The target was an ABM domain-containing protein from bacteria.

Target sequence: MATERKIGAFLEITMKVNESDRVAAASVYTKYRQPFLDTIAGAASKQLLVREEDVQVLHGFTSLAEAEGYLKSDLFNQDVVVELKPFFQAAPDIKIYSVVG

Starting antibody Fv, numbered sequentially along each chain: VH: QVQLVQSGAEVKKPGSSVKVSCKASGGTFDKYKFNWVRQAPGQGLEWMGGIRPDRGTANYAQKFQGRVTITADKSTSTAYMELSSLRSEDTAVYYCARQSIIYVEPSNGLVVWGQGTTVTVSS VL: QSVLTQPPSASGTPGQRVTISCSGSSSNKGRFVINWYQQLPGTAPKLLIYDFFYRASGVPDRFSGSKSGTSASLAISGLQSEDEADYYCAARDGKSRNTVFGGGIKLTVL

All structures and outcomes described here are computed predictions, plausible but unverified by experiment.

The first step changed Y to L at heavy-chain position 103 and R to D at light-chain position 97. The tyrosine, in CDR-H3, lay against target F76, V81, K85 and P92, its backbone hydrogen-bonded to N77. The arginine held target Q78 and formed a salt bridge with D79. Predicted affinity fell sharply relative to the starting design, which remained the baseline. The variant could not be placed reliably. Leucine probably filled less of the ring's space, and aspartate may have repelled target D79.

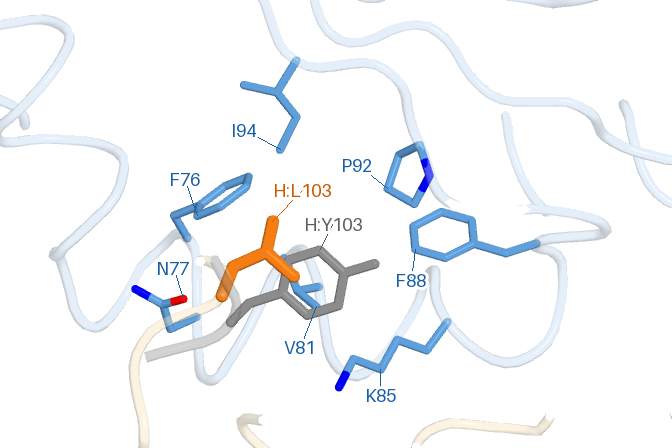
Y (gray) to L (orange) at heavy-chain position 103, with target residues including F76, V81, K85 and P92 in blue. Each close-up shows one of several predicted models, with close polar atoms joined by dashes; some don't hold up in repeat predictions, and the text doesn't count them.

The second step changed F to L at light-chain position 32, a CDR-L1 residue that only grazed target P86. Binding would probably have been about the same, and the baseline was kept. The leucine made no lasting contact, which suggested that the ring had contributed little.

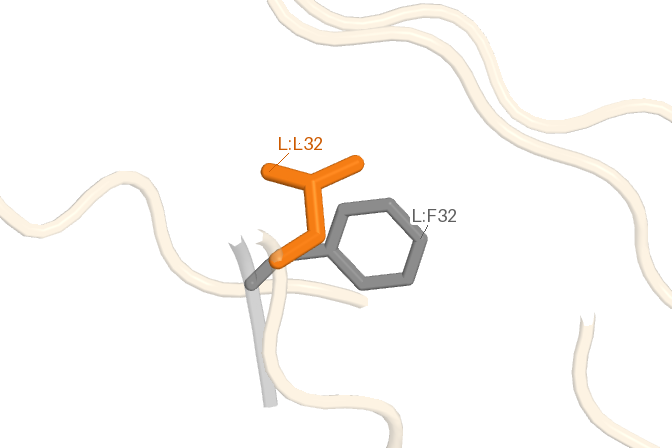
F to L at light-chain position 32, with no target residue near enough to be drawn.

The third step combined Y to I at heavy-chain position 103 with D to W at light-chain position 51 and R to L at light-chain position 97. The tyrosine sat against target F76 and V81, the aspartate paired with K85, and the arginine engaged Q78 and D79. These substitutions left a much weaker predicted binder and were dropped. No convincing bound arrangement emerged, plausibly because the ring and the charge pairs were removed together.

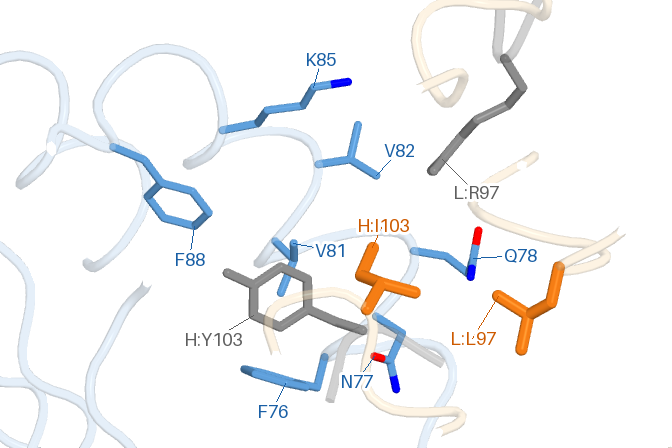
Y to I at heavy-chain position 103 and R to L at light-chain position 97, near target F76, Q78, V81 and K85.

The fourth step changed V to F at heavy-chain position 104 and, in the light chain, R to H at position 31, D to Y at 51 and G to F at 94. The aspartate held target K85, whereas the valine merely brushed target F76 and I94, the arginine P86 and the glycine V82. Versus the baseline, the variant was predicted to bind far worse and was discarded. Its placement was uncertain, so the lost salt bridge and crowding by the new rings both remained possible causes.

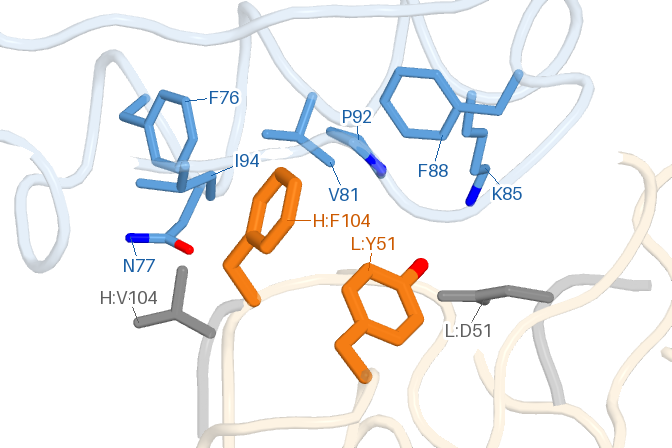
V to F at heavy-chain position 104 and D to Y at light-chain position 51, near target F76, K85 and I94.

The fifth step changed I to M at heavy-chain position 102 and F to L at light-chain position 53, which rested on target K72 and Q89, respectively. Computed affinity decreased, and the baseline stood. Methionine still lay against target K72, but leucine only skimmed F88, Q89 and A90. Loss of the aromatic ring seemed the likelier cause, although the substitutions were not separated.

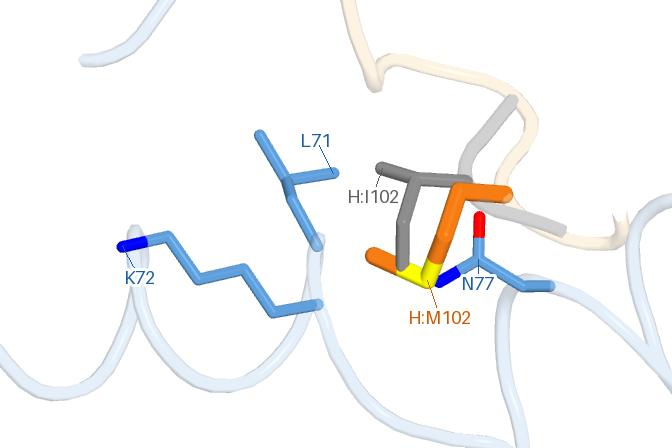
I to M at heavy-chain position 102, beside target L71, K72 and N77.

The sixth step changed R to K at heavy-chain position 55 and F to Y at light-chain position 32. The arginine leaned on target D74 in a salt bridge, and the phenylalanine grazed P86. Binding would probably have been little affected, and neither substitution was kept. Lysine preserved the salt bridge and tyrosine stayed peripheral, so positive charge appeared to be what mattered opposite target D74.

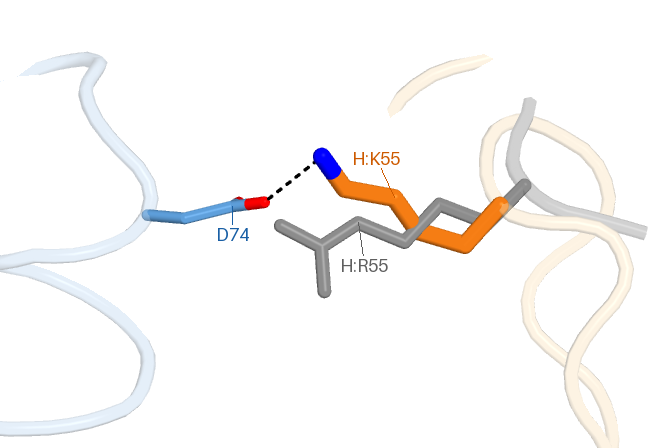
R to K at heavy-chain position 55, opposite target D74.

The seventh step changed D to Y at light-chain position 51 and F to I at light-chain position 53, the CDR-L2 residues that met target K85 and Q89. The pair left a far weaker binder in the prediction and was set aside. There was no dependable complex to inspect, but tyrosine lacked the charge to pair with target K85, and isoleucine probably covered less surface than phenylalanine.

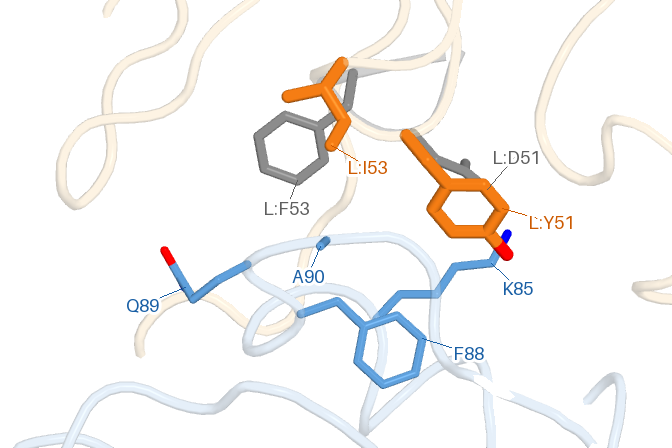
D to Y at light-chain position 51 and F to I at 53, laid onto the baseline pose with target K85, F88, Q89 and A90.

The eighth step changed Y to S at light-chain position 54, where the tyrosine touched target A91 and hydrogen-bonded to its backbone. Versus the baseline, this variant was predicted to bind better, and it became the new baseline. Serine scarcely reached target A91, so the contacts did not explain the gain.

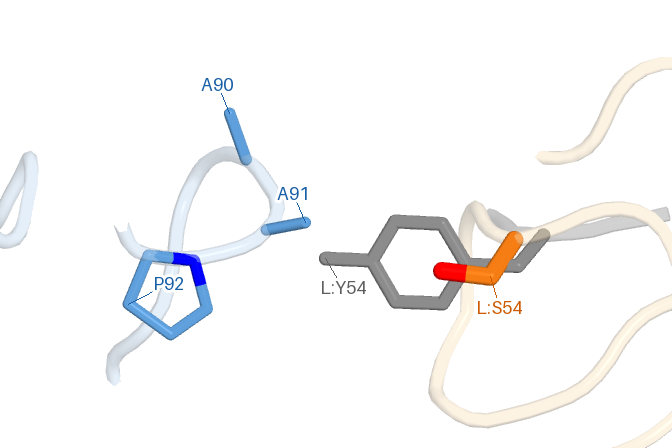
Y to S at light-chain position 54, beside target A90, A91 and P92.

The ninth step changed I to L at heavy-chain position 101 and R to W at light-chain position 92. The isoleucine's backbone hydrogen-bonded to target Q78. The arginine had no stable partner, though in the starting design it had sat near target K85. Predicted affinity increased, and both substitutions were carried forward. Leucine kept the backbone bond, tryptophan settled against target V82, and light-chain R97 gained a hydrogen bond to target Q78. Covering a hydrophobic side chain and removing a positive charge near a lysine could both have helped, though leucine's share was unknown.

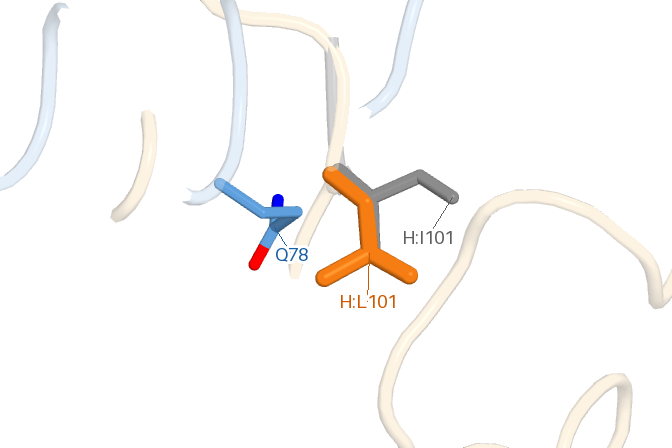
I to L at heavy-chain position 101, beside target Q78.

The tenth step changed L to P at heavy-chain position 101, Y to R at heavy-chain position 103 and R to L at light-chain position 31. The leucine's backbone bonded to target Q78, the tyrosine's contacts now extended to target I94, and the arginine brushed target P86. Binding would probably have been severely compromised, so the baseline stayed. The variant found no well-defined position on the target. Proline, rigid and lacking an amide hydrogen, may have disturbed the loop, while arginine brought charge to a largely hydrophobic patch.

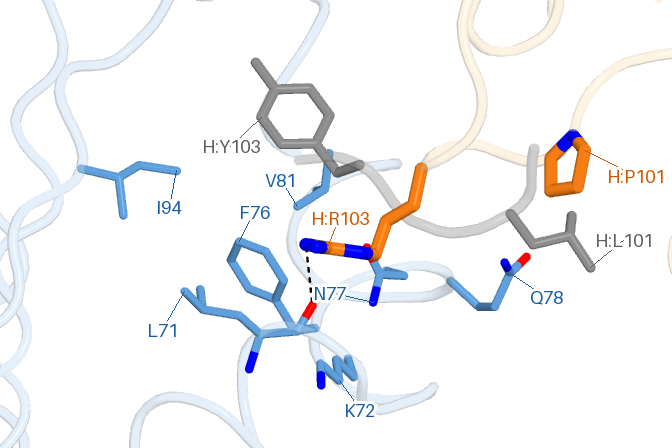
L to P at heavy-chain position 101 and Y to R at 103, near target F76, N77, Q78 and V81.

The eleventh step changed I to D at heavy-chain position 102, which lay against target K72. This left a weaker predicted binder and was not kept. Aspartate made only glancing contact with target K72 and N77, and no salt bridge formed. The position seemed to need a side chain that could lie along the lysine more than it needed an opposite charge.

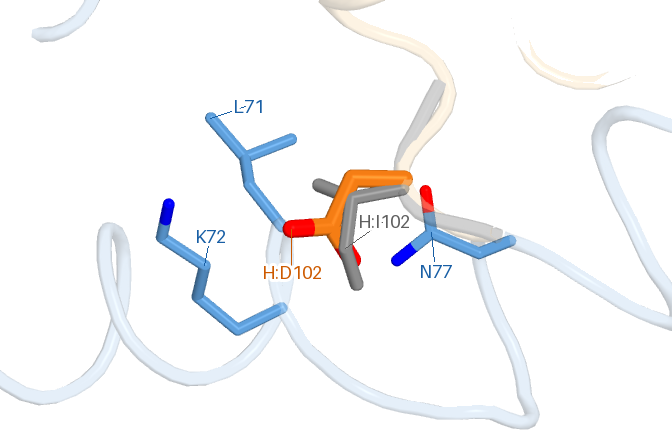
I to D at heavy-chain position 102, beside target L71, K72 and N77.

The twelfth step changed I to Q at heavy-chain position 102, L to K at heavy-chain position 110 and K to Y at light-chain position 29. Of the old residues, only the isoleucine consistently touched the target, at K72. Versus the baseline, the combination was predicted to bind better and was adopted whole. Glutamine stayed against target K72 and added a hydrogen bond to its backbone, while the other new residues made no persistent contact. Its reach and polar tip offered a reasonable explanation, but indirect effects from its companions could not be excluded.

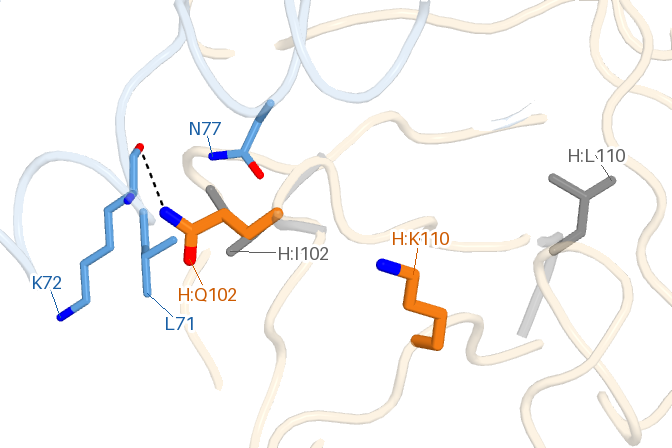
I to Q at heavy-chain position 102 and L to K at 110, with target L71, K72 and N77.

The thirteenth step changed Y to L at heavy-chain position 103, R to F at light-chain position 31 and V to E at light-chain position 33. The tyrosine spanned target F76, V81, K85, P92 and I94, the arginine grazed P86, and the valine touched K85. Modelled affinity dropped steeply, and the baseline was retained. Leucine kept target F76, V81 and the backbone bond to N77 but lost the rest, and phenylalanine found no partner. Glutamate formed a salt bridge with target K85, while light-chain D51 lost its packing against that lysine. The new charge pair apparently could not offset the lost packing.

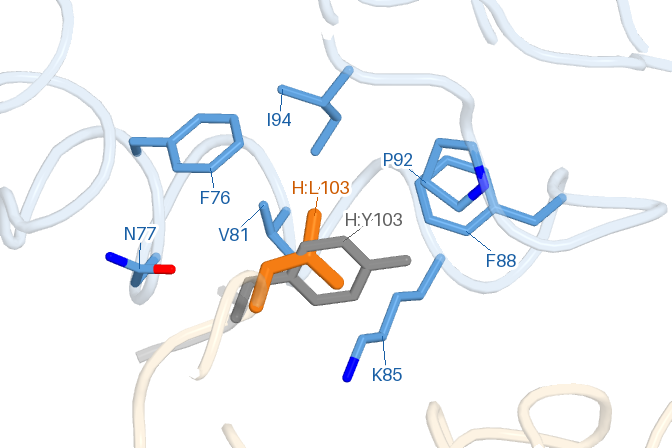
Y to L at heavy-chain position 103, among target F76, V81, K85, P92 and I94.

The fourteenth step changed Y to N at heavy-chain position 103, on that same hydrophobic patch, and R to Y at light-chain position 31, at the fringe of target P86. Binding would probably have been greatly impaired, and both were dropped. Asparagine hydrogen-bonded to target N77 and K85 and touched V81, but no longer reached F76, P92 or I94. The new tyrosine only brushed target P86. Polar bonds seemed a poor exchange for the ring's broad nonpolar contact.

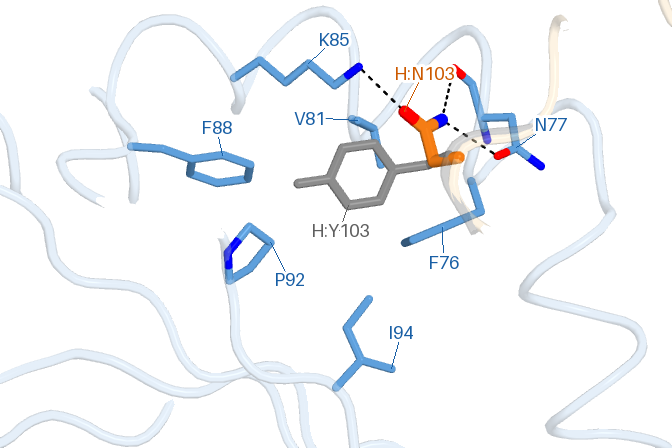
Y to N at heavy-chain position 103, among target F76, N77, V81 and K85.

The fifteenth step changed F to Y at light-chain position 32, which by then had no regular contact with the target. This left an about equally good predicted binder, and the baseline did not change. Tyrosine just reached target P86, again suggesting a tolerant position at the rim.

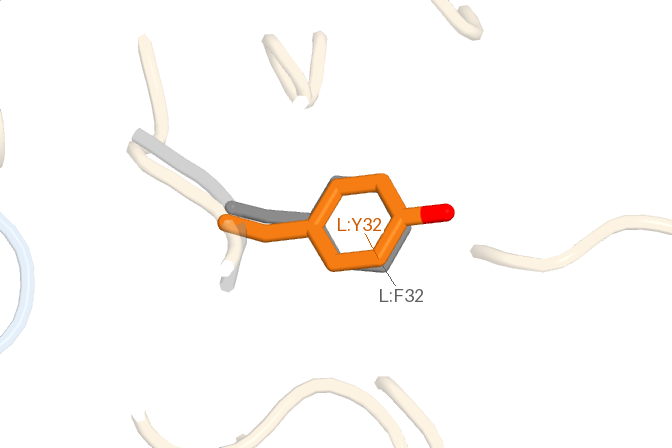
F to Y at light-chain position 32, with no target residue close enough to show.

The sixteenth step changed R to K at heavy-chain position 55, V to L at heavy-chain position 104, A to P at light-chain position 56 and S to T at light-chain position 96. The arginine paired with target D74, the valine grazed target I94, and neither light-chain residue made steady contact. Versus the baseline, the variant was predicted to bind better, and all its substitutions were kept. Lysine maintained the salt bridge, leucine reached target L71, and heavy-chain Y103 gained contact with target F88, while proline and threonine stayed unengaged. The longer leucine plausibly extended the hydrophobic interface, although it was never tested alone.

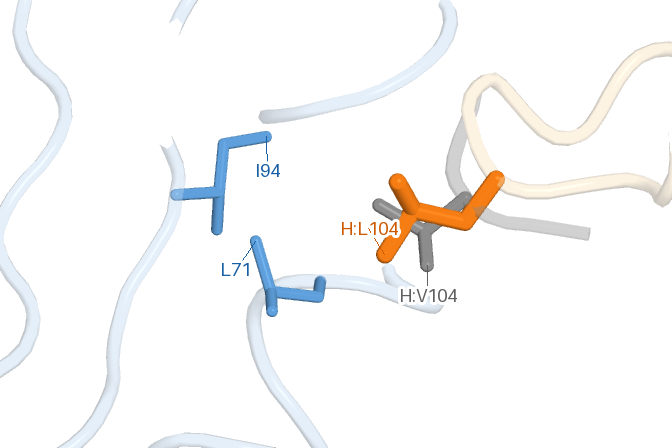
V to L at heavy-chain position 104, with target L71 and I94.

That variant was the best of the run, with a confidently modelled interface and far better predicted binding than the starting design.

Final sequence: VH: QVQLVQSGAEVKKPGSSVKVSCKASGGTFDKYKFNWVRQAPGQGLEWMGGIRPDKGTANYAQKFQGRVTITADKSTSTAYMELSSLRSEDTAVYYCARQSLQYLEPSNGKVVWGQGTTVTVSS VL: QSVLTQPPSASGTPGQRVTISCSGSSSNYGRFVINWYQQLPGTAPKLLIYDFFSRPSGVPDRFSGSKSGTSASLAISGLQSEDEADYYCAAWDGKTRNTVFGGGIKLTVL

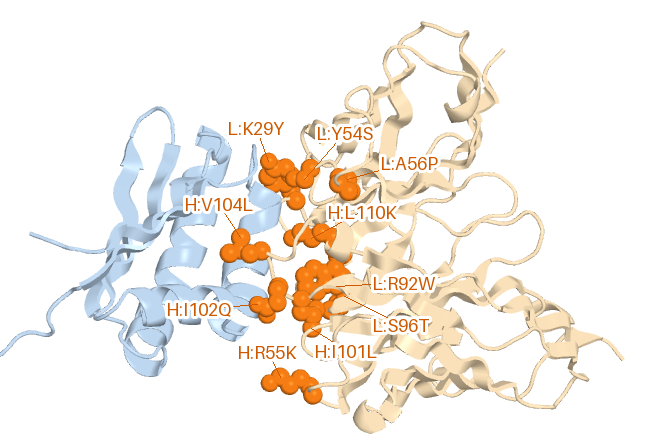
The whole final complex, with the target in pale blue, the binder in pale orange and side chains that differ from the start as orange spheres.

Overall, the predictions favored a large aromatic ring at heavy-chain position 103, where tyrosine covered target F76, V81, K85, F88, P92 and I94, and a small acid at light-chain position 51, opposite target K85. Every variant replacing either fared far worse, although each also carried other substitutions. Backbone hydrogen bonds from heavy-chain positions 101 and 103 tied CDR-H3 to target Q78 and N77.

Around that core, the favored design placed uncharged side chains with enough reach to lie against the surface: heavy-chain Q102 on target K72, heavy-chain L104 on target L71, light-chain W92 on target V82 and light-chain F53 along target F88 to A90. Light-chain V33 and F52 covered target P86. Positive charge from heavy-chain K31, R52 and K55 surrounded target D74, while light-chain Y29, R97 and K67 hydrogen-bonded to target D21, to Q78 and to the backbone of P86 and F88, respectively.

The predictions tolerated leucine or tyrosine at light-chain position 32 and preferred serine to tyrosine at light-chain position 54. They argued against aspartate at heavy-chain position 102 and, with less certain attribution, against nonaromatic residues at heavy-chain position 103, bulky rings at light-chain position 51 and aliphatic residues at light-chain position 53. New hydrogen bonds or salt bridges did not rescue predicted binding in variants that gave up the central aromatic contact.